# Shaping a minibinder against a bacterial DUF4145 protein

A leucine on a strand of a bacterial DUF4145 domain-containing protein was the landmark of this site, with several side chains of a helical, 92-residue minibinder gathered around it.

Target sequence: MPDEKETISITEFLETCPPSQAFLISDLTQWLSLSTRSFQAVNTPPLQLHCTHEQCNGTRFFRCISGATALDSGESKDIFLNYRCANCLTTTKSFALKAIADEKNHSGALQKYGEYPPYGPPTSPKLMKLIGPDRELFLKGRRCENQGLGVGAFVYYRRVIENQKNRILSEIKKVLETLKAPDTAIEAINNAINETQFSKSMDIAEPTIPEALFINGHNPLKLVYRALSDGIHNHSDEHCLGQASSIRIVLGELADRLAQSLKDEAELTHALNRLLNPN

Starting binder: SPPATQRMQQLLMMAQYIANEAYEAGGVFSEEDKDDVREILTFLGRDYAGEDLDVDRALEKLTPRQVQQMHPDTASDEEFADMLLAWVRRNA

Structure prediction before any mutation:
Amino acid sequence: MPDEKETISITEFLETCPPSQAFLISDLTQWLSLSTRSFQAVNTPPLQLHCTHEQCNGTRFFRCISGATALDSGESKDIFLNYRCANCLTTTKSFALKAIADEKNHSGALQKYGEYPPYGPPTSPKLMKLIGPDRELFLKGRRCENQGLGVGAFVYYRRVIENQKNRILSEIKKVLETLKAPDTAIEAINNAINETQFSKSMDIAEPTIPEALFINGHNPLKLVYRALSDGIHNHSDEHCLGQASSIRIVLGELADRLAQSLKDEAELTHALNRLLNPN
Amino acid sequence: SPPATQRMQQLLMMAQYIANEAYEAGGVFSEEDKDDVREILTFLGRDYAGEDLDVDRALEKLTPRQVQQMHPDTASDEEFADMLLAWVRRNA
Repeated sequence: MPDEKETISITEFLETCPPSQAFLISDLTQWLSLSTRSFQAVNTPPLQLHCTHEQCNGTRFFRCISGATALDSGESKDIFLNYRCANCLTTTKSFALKAIADEKNHSGALQKYGEYPPYGPPTSPKLMKLIGPDRELFLKGRRCENQGLGVGAFVYYRRVIENQKNRILSEIKKVLETLKAPDTAIEAINNAINETQFSKSMDIAEPTIPEALFINGHNPLKLVYRALSDGIHNHSDEHCLGQASSIRIVLGELADRLAQSLKDEAELTHALNRLLNPN
Repeated sequence: SPPATQRMQQLLMMAQYIANEAYEAGGVFSEEDKDDVREILTFLGRDYAGEDLDVDRALEKLTPRQVQQMHPDTASDEEFADMLLAWVRRNA
């Protein structure tokens, strides 16, 4: 046998597993008992999921709001579970599942037919703002990534970045201006914005990236450009998926750092203005 | 979580299940259903609310459809428990 499948908890399955694959579940059911009756039901533990609601925008507990679903030993059933954010009480997460209970214990198998919102990590609001008018193209890349279609994901993200090069560079320029970067750096970023060839533009822009935007000591523009230059030729779908996911994560972190850098400087400026002009 | 909180969640799941089955079977609780629902309501009164409620009188009036209406798809465990207890208090 090449690999032995791991058994995971129903919590891990619901929180993290992709659709279309069957997984072995250690705690699929529990026994519920009263004085006169007992039955086996699907476990519906609280889940930690990202809530996109304005009041939350972060990891929150979601609780199941579906009723009990009986599932006897050896039974196979299609089930539908609804979860709701316990913080805002508005955002929901739904799962359409195939459940197969084992004959002798509380384990079994689960497969997601689908879920809504769709499987995949949430997209940073700052990233969505950064890529602007190519939101739809980016979401096509996300759908590819969420389904394991690595070549598709990579190509869509590449097109978004190439199309929105000047939008990205303009945000970097704003940060350079707030940090009072030398005129030479401002001139370089302007030259990169004016350059029409993507590769030349990146070469010009890369040295201008301030350390405040570095991620774990690495230049994010350099990392993204290097990954994009690697391309799809002679690469597996799995390789392209890894590259696409990494590009998305790095861009998301860059977008967050851009927003934070501009916010921090605005707050400092406001504080200084109040102290210098107490009127 | 504390054992009492976990038990409450289990019992609320069972209350909804019993009500759904009884509704499909004819819209009335059987005597066995009533025994089970009594156990659930007694637990909620004593262990969740800290009250010694007269569940038997209220239970004579409670229907499966009413329990279903107290747990719409969007209700939390706490909301469901509160609605059941409020109904019991009104009908005890």

All structures and outcomes here were computed rather than measured, so every statement about binding is a prediction.

At the start, the binder's Leu11 and Met14 on helix 1 and Asp36, Glu39 and Ile40 on helix 2 surrounded that target leucine, Leu34. Nearby, the binder's Asp33 and Asp36 formed salt bridges with target Arg37, while farther along the chain the backbone of binder Thr74 hydrogen-bonded to target Arg84. Each step mutated the binder and compared the result with the working design, the best one up to that point.

## Step 1: Asp36 to Tyr

Mutating Asp36 to Tyr in helix 2 decreased predicted affinity. The aspartate had rested against target Leu34 and Arg37, with a hydrogen bond to Thr36 and a salt bridge to Arg37. The variant could not be placed reliably on the target, so its contacts were unknown. A bulky, neutral ring was probably a poor substitute for a compact acid beside an arginine. Asp36 stayed.

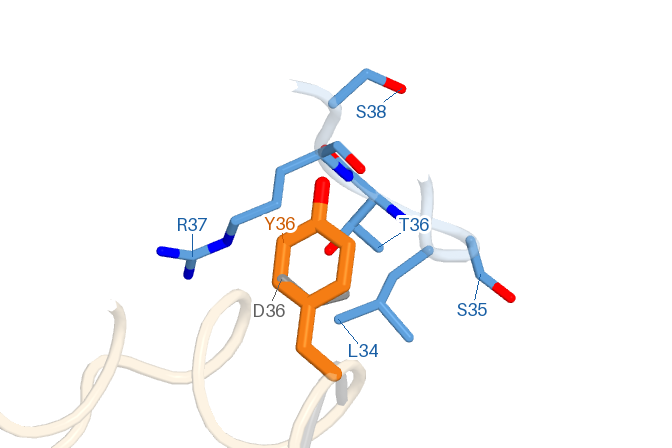
Asp36 to Tyr near target Leu34, Thr36 and Arg37, with the variant overlaid on the earlier pose, the old side chain gray, the new one orange and the target's residues blue. Dashes in these pictures mark polar contacts in a single prediction; a bond that most other predictions lack is treated as absent in the text.

## Step 2: His71 to Asn

His71 to Asn, in helix 4, left predicted affinity essentially unchanged. Histidine had only grazed target Ile65, and asparagine made no lasting contact. There was apparently little to lose, and the working design remained as it was.

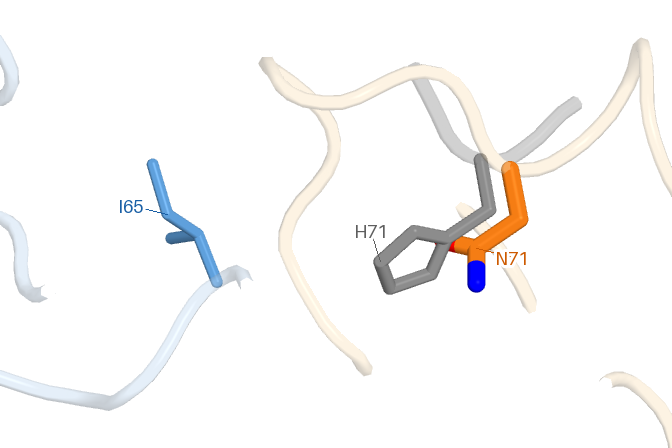
His71 to Asn beside target Ile65.

## Step 3: Glu39 to Asp and His71 to Phe

The variant combining Glu39 to Asp with His71 to Phe outperformed the working design in silico. Phe71 lay against the target's Arg63, Cys64 and Ile65, a much fuller fit than histidine had managed, and the binder's Thr74 and Ser76 gained hydrogen bonds to Arg63. In helix 2, the shorter Asp39 still hydrogen-bonded to target Ser35 but no longer reached its backbone or Leu34.

A nonpolar ring suits an isoleucine and the hydrocarbon stem of an arginine, making Phe71 the likelier source of the gain, though it was not tested alone. Both mutations were carried forward.

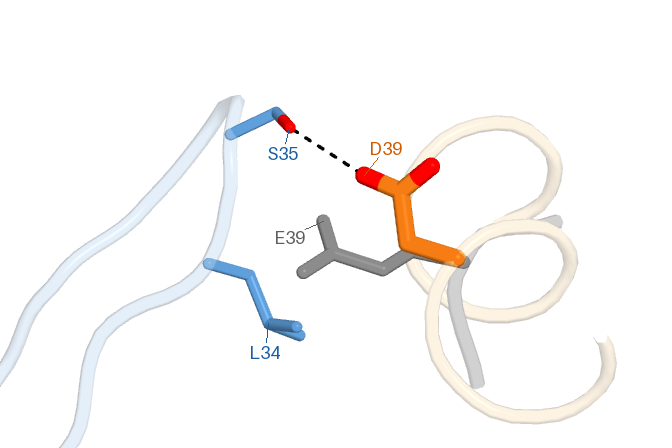
Asp39 to which Glu39 was mutated, beside target Leu34 and Ser35.

## Step 4: Asp39 to Glu and Pro72 to Phe

With Asp39 to Glu and Pro72 to Phe, predicted affinity increased sharply. The restored glutamate again reached target Leu34 and bonded to both the side chain and backbone of Ser35, although binder Asp36 lost some contact with target Thr36. Phe72, in helix 4, simply kept proline's backbone hydrogen bond to target Arg84.

Glutamate's reach may have helped, as may removing proline's constraint on the backbone, but their shares could not be separated. This became the working design, differing from the start only by Phe71 and Phe72.

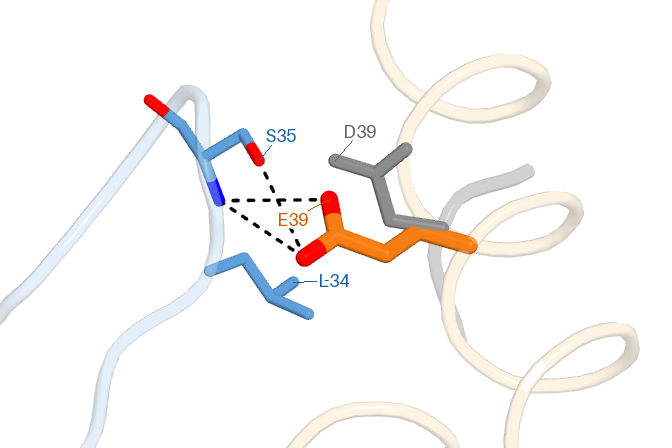
Asp39 to Glu next to target Leu34 and Ser35.

## Step 5: Ile18 to Met and Asp77 to Val

Pairing Ile18 to Met with Asp77 to Val gave a variant that underperformed in silico. In helix 1, Met18 kept isoleucine's contact with target Arg37 and added Leu34. In helix 5, Val77 merely brushed target Arg63, where aspartate had formed a salt bridge. Binder Ser76 also lost its hydrogen bond to Arg63, though Phe71 gained one. Losing the charge pair plausibly outweighed the added packing, and neither mutation was kept.

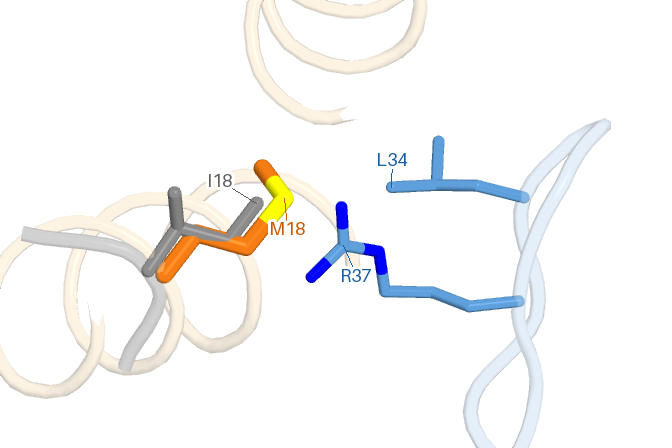
Ile18 to Met with target Leu34 and Arg37.

## Step 6: Asp36 to Trp and Glu39 to Val

Predicted affinity decreased steeply when Asp36 to Trp was combined with Glu39 to Val. Both new side chains still touched target Leu34, and tryptophan also met Arg37. However, their predecessors' hydrogen bonds to target Ser35 and Thr36 vanished, along with the salt bridges from binder positions 33 and 36 to Arg37. Nonpolar contact seemed unable to replace this polar network, and the pair was discarded.

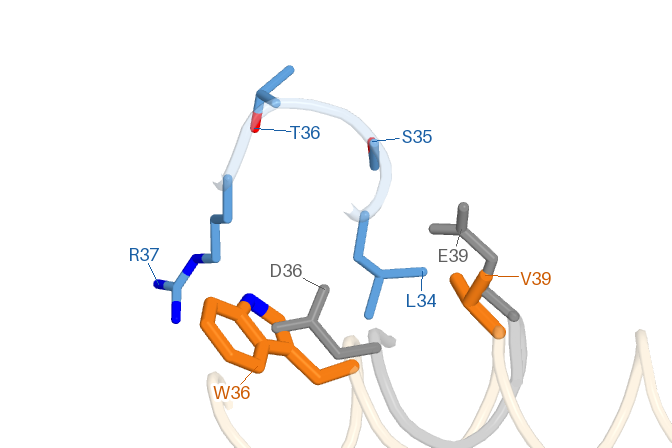
Asp36 to Trp and Glu39 to Val beside target Leu34, Ser35, Thr36 and Arg37.

## Step 7: Glu39 to Gln and Phe72 to Leu

Glu39 to Gln together with Phe72 to Leu performed about as well in silico as the working design. Glutamine preserved the contact with target Leu34 and the hydrogen bonds to Ser35, while Leu72 retained the backbone bond to target Arg84. This suggested that reach and hydrogen bonding mattered more than negative charge at position 39, and that position 72 did not require a ring. Glu39 and Phe72 remained.

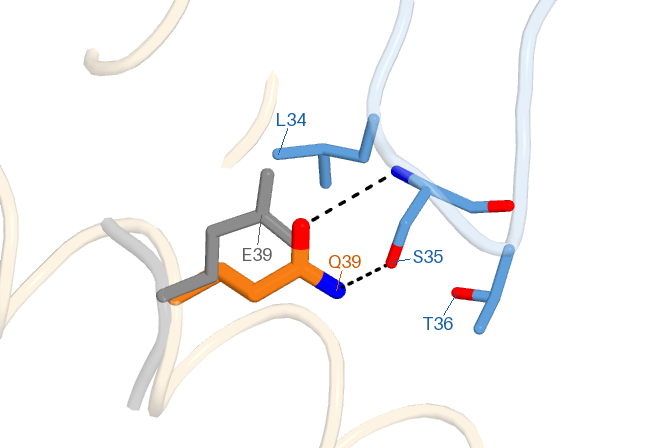
Glu39 to Gln near target Leu34, Ser35 and Thr36.

## Step 8: Ala75 to Phe

Ala75 to Phe, in the loop between helices 4 and 5, underperformed in silico. Alanine had touched target Ala86, and phenylalanine extended that contact to Asn87 and Leu89. The wider contact did not explain the decline, though a large side chain may have been hard to accommodate in a loop lying so close to the target. Alanine was retained.

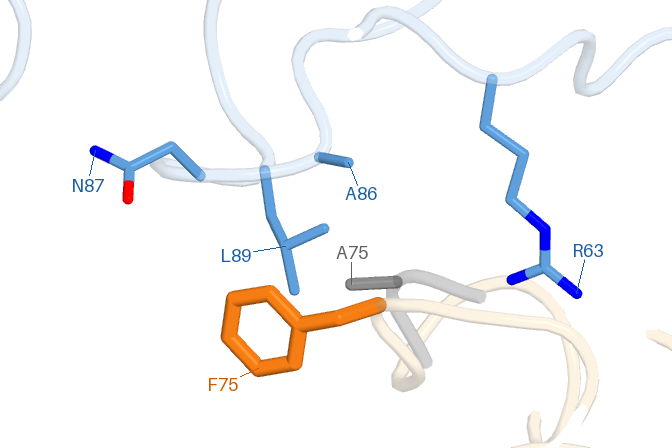
Ala75 to Phe among target Arg63, Ala86, Asn87 and Leu89.

## Step 9: Tyr17 to Lys and Phe80 to Gly

Tyr17 to Lys with Phe80 to Gly caused a large decrease in predicted affinity. Tyr17, in helix 1, had lain against the target's Phe39 and Ala68, whereas Phe80, in helix 5, had only skimmed Arg63. No dependable binding arrangement emerged for the variant. Lysine may have put a charge in unsuitable surroundings, or glycine may have destabilized the binder's own helix. Both were dropped.

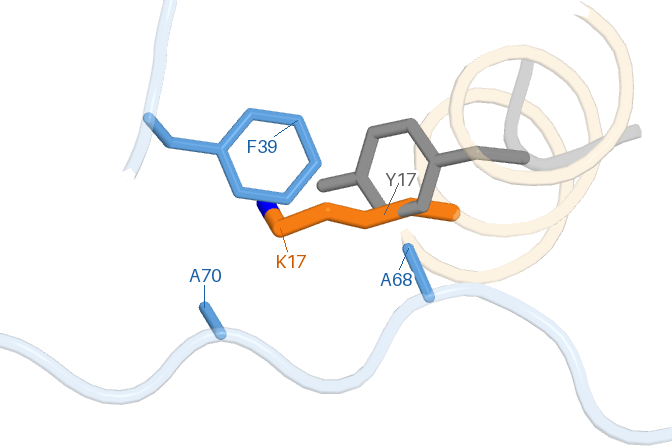
Tyr17 to Lys near target Phe39, Ala68 and Ala70.

## Step 10: Met14 to Phe and Glu39 to Ile

The variant carrying Met14 to Phe and Glu39 to Ile underperformed by a wide margin in silico. Phe14 kept methionine's contacts with the target's Leu32, Ser33, Leu34 and Phe39, and added Arg37. Ile39, however, scarcely reached target Leu34 and Ser35, and its side chain could not hydrogen-bond. Binder Gln16 also lost its bond to the backbone of target Ile65. The missing polar contacts were a likely cause, although the rigid ring could have contributed. The working design stood.

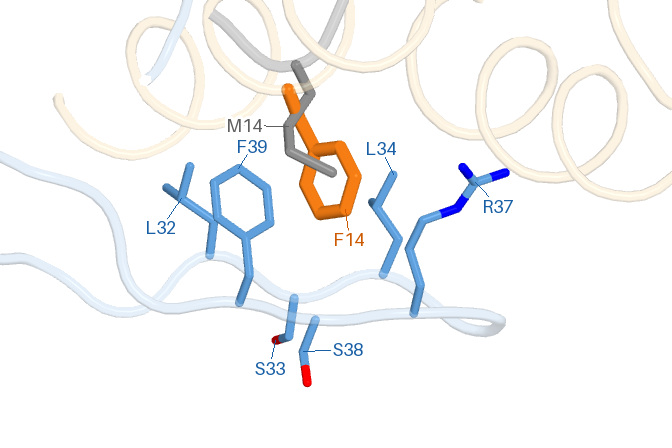
Met14 to Phe against target Leu32, Ser33, Leu34, Arg37 and Phe39.

## Step 11: Gln16 to Leu and Ile18 to Tyr

Two helix 1 mutations, Gln16 to Leu and Ile18 to Tyr, together decreased predicted affinity. Leu16 still touched target Gly67 but lacked the amide that had bonded to the backbone of Ile65. Tyr18 met target Arg37 as isoleucine had, and binder Glu32 gained a salt bridge to that arginine. Either the lost hydrogen bond or the added bulk could have been responsible, and neither mutation was adopted.

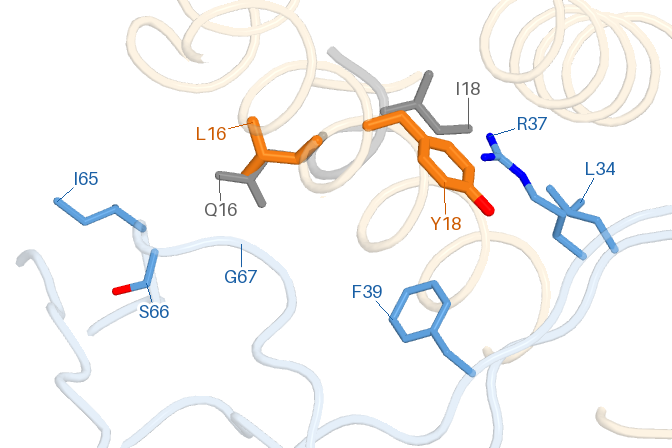
Gln16 to Leu and Ile18 to Tyr with target Leu34, Arg37, Ile65 and Gly67.

## Step 12: Ala75 to Leu

Predicted affinity decreased with Ala75 to Leu. Leucine reached target Leu89 as well as Ala86, but the neighboring binder Thr74 lost its backbone hydrogen bond to target Arg84. New bonds from binder Gln16 and Phe71, to target Ser66 and Arg63 respectively, evidently did not compensate. Taken with the phenylalanine result, this suggested that the loop sat best with a small side chain, and Ala75 stayed.

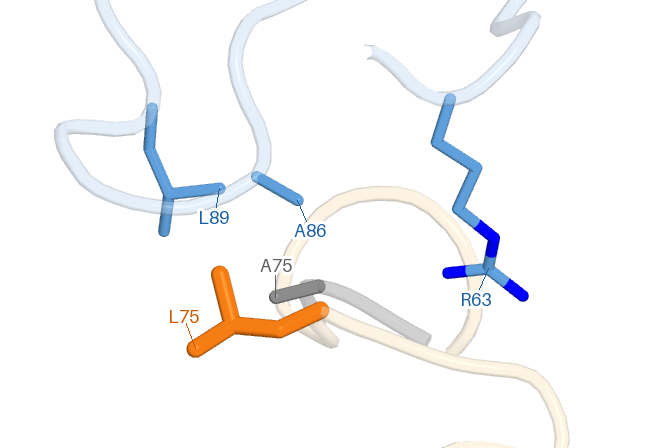
Ala75 to Leu near target Arg63, Ala86 and Leu89.

## Step 13: Met14 to Ala

On its own, Met14 to Ala underperformed in silico. Methionine had spanned the target's Leu32, Ser33, Leu34 and Phe39, while alanine reached only Leu34. Binder Leu11 also lost touch with Leu34, and nearby hydrogen bonds rearranged. The long, flexible side chain probably filled space that a methyl group left empty, and it was retained.

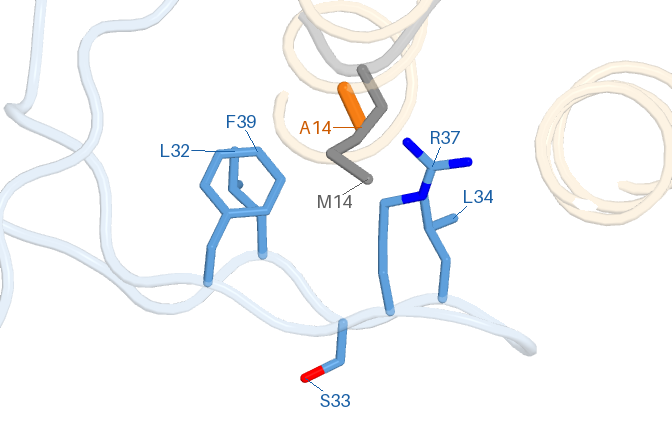
Met14 to Ala facing target Leu32, Ser33, Leu34 and Phe39.

## Step 14: Arg7 to Ile and Glu39 to Arg

Combining Arg7 to Ile with Glu39 to Arg greatly decreased predicted affinity. In helix 1, Arg7 had hydrogen-bonded to the backbone of target Ser33, whereas isoleucine found no consistent partner. Arg39 lay against target Ser35 without glutamate's hydrogen bonds or its Leu34 contact, although binder Asp36 picked up a bond to Ser35. Losing polar anchors on both helices, perhaps with repulsion from target Arg37, could account for the result. Both mutations were set aside.

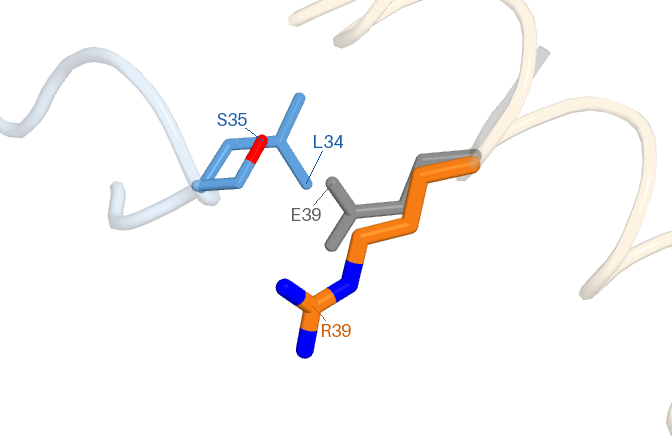
Glu39 to Arg beside target Leu34 and Ser35.

## Step 15: Asp73 to Glu and Ala75 to Glu

Asp73 to Glu alongside Ala75 to Glu markedly underperformed in silico. Position 73, in helix 4, lost its faint contact with target Leu89, while Glu75 touched Leu89 instead of Ala86. Neither acid formed a salt bridge with the target. A larger, charged residue at position 75 was plausibly unfavorable beside these nonpolar residues, though the pairing left that uncertain. The working design was unchanged.

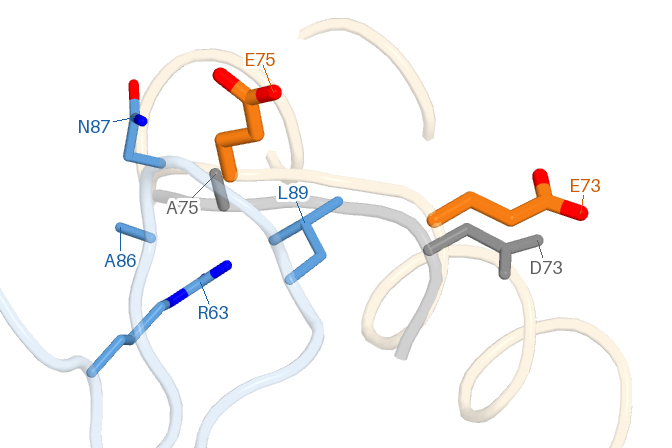
Asp73 to Glu and Ala75 to Glu near target Arg63, Ala86, Asn87 and Leu89.

## Step 16: Tyr17 to Leu and Glu39 to Lys

A large decrease in predicted affinity followed Tyr17 to Leu and Glu39 to Lys. Leu17 kept tyrosine's contacts with target Phe39 and Ala68 and added Thr69. Lys39 retained the Leu34 contact and a hydrogen bond to target Ser35, but lost the bond to its backbone. Elsewhere, binder Gln16 and Thr74 lost bonds to target Ile65 and Arg63, respectively. As with arginine, a positive charge at position 39 was a reasonable but unproven suspect. Neither mutation was kept.

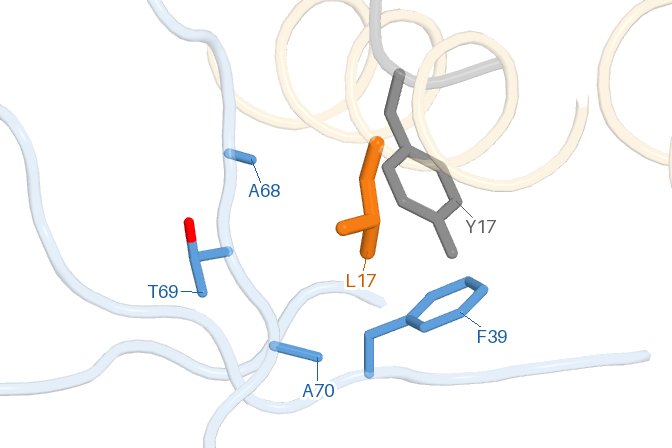
Tyr17 to Leu with target Phe39, Ala68, Thr69 and Ala70.

## Step 17: Tyr17 to Thr

Tyr17 to Thr outperformed the working design in silico. Threonine gave up the contact with target Phe39, as did binder Met14, but stayed against Ala68 and hydrogen-bonded to its backbone. Binder Gln10 also gained a bond to the backbone of target Trp31, and Phe72 came to rest against target Ile65. A short side chain with a hydroxyl near the helix may have allowed a closer fit, something tyrosine, lysine and leucine could not offer. The mutation was kept.

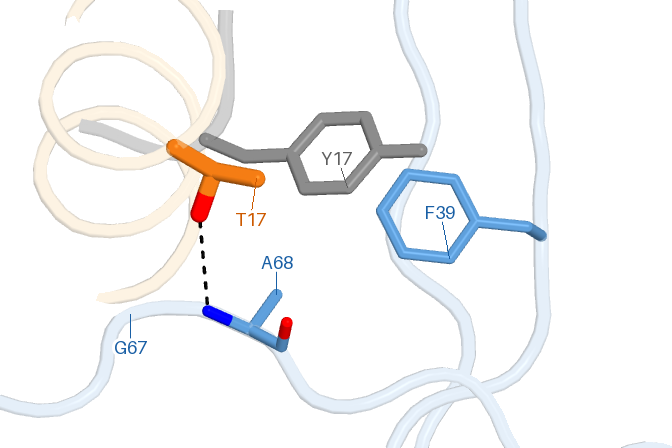
Tyr17 to Thr beside target Phe39, Gly67 and Ala68.

## What the target wants from a binder

The best design overall came from step 17 and carried Tyr17 to Thr, His71 to Phe and Pro72 to Phe. It far outperformed the starting binder in silico, and its interface was modelled with confidence.

Final binder: SPPATQRMQQLLMMAQTIANEAYEAGGVFSEEDKDDVREILTFLGRDYAGEDLDVDRALEKLTPRQVQQMFFDTASDEEFADMLLAWVRRNA

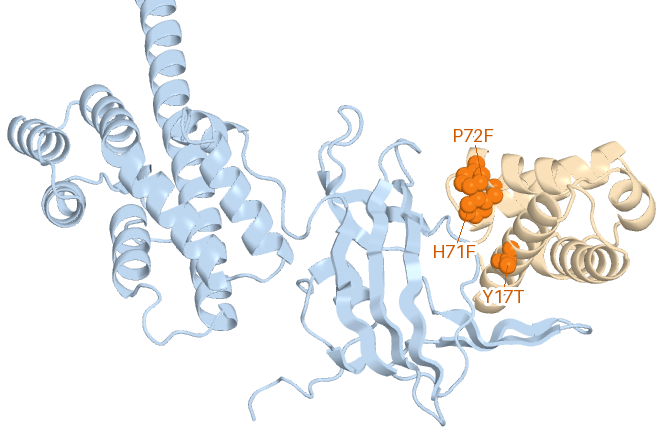
The final complex, with the target pale blue, the binder pale orange and the side chains that differ from the start shown as orange spheres.

Around target Leu34, the predictions favored nonpolar cover from the binder's Leu11, Met14 and Ile40, with more than a methyl group at position 14. They also favored polar partners alongside it: Asp33 and Asp36 for target Arg37, and glutamate or glutamine at binder position 39 for Ser35. Along helix 1, the preferred design used Arg7, Gln10, Gln16 and the small Thr17 to hydrogen-bond to the target's backbone.

Around target Arg63 and Ile65, the predictions favored phenylalanine at binder position 71, phenylalanine or leucine at 72, and an acid at 77. A small Ala75 suited the loop, whose backbone bonded to target Arg63 and Arg84. Apart from Thr17, Met14 and Ala75, and Asp36 against tyrosine, these preferences rested mainly on paired mutations or modelled contacts.

The predictions argued against aromatic residues at binder position 36, larger side chains at 75 and, less certainly, nonpolar or positively charged residues at 39. Above all, they disfavored trading a hydrogen bond or salt bridge for extra bulk.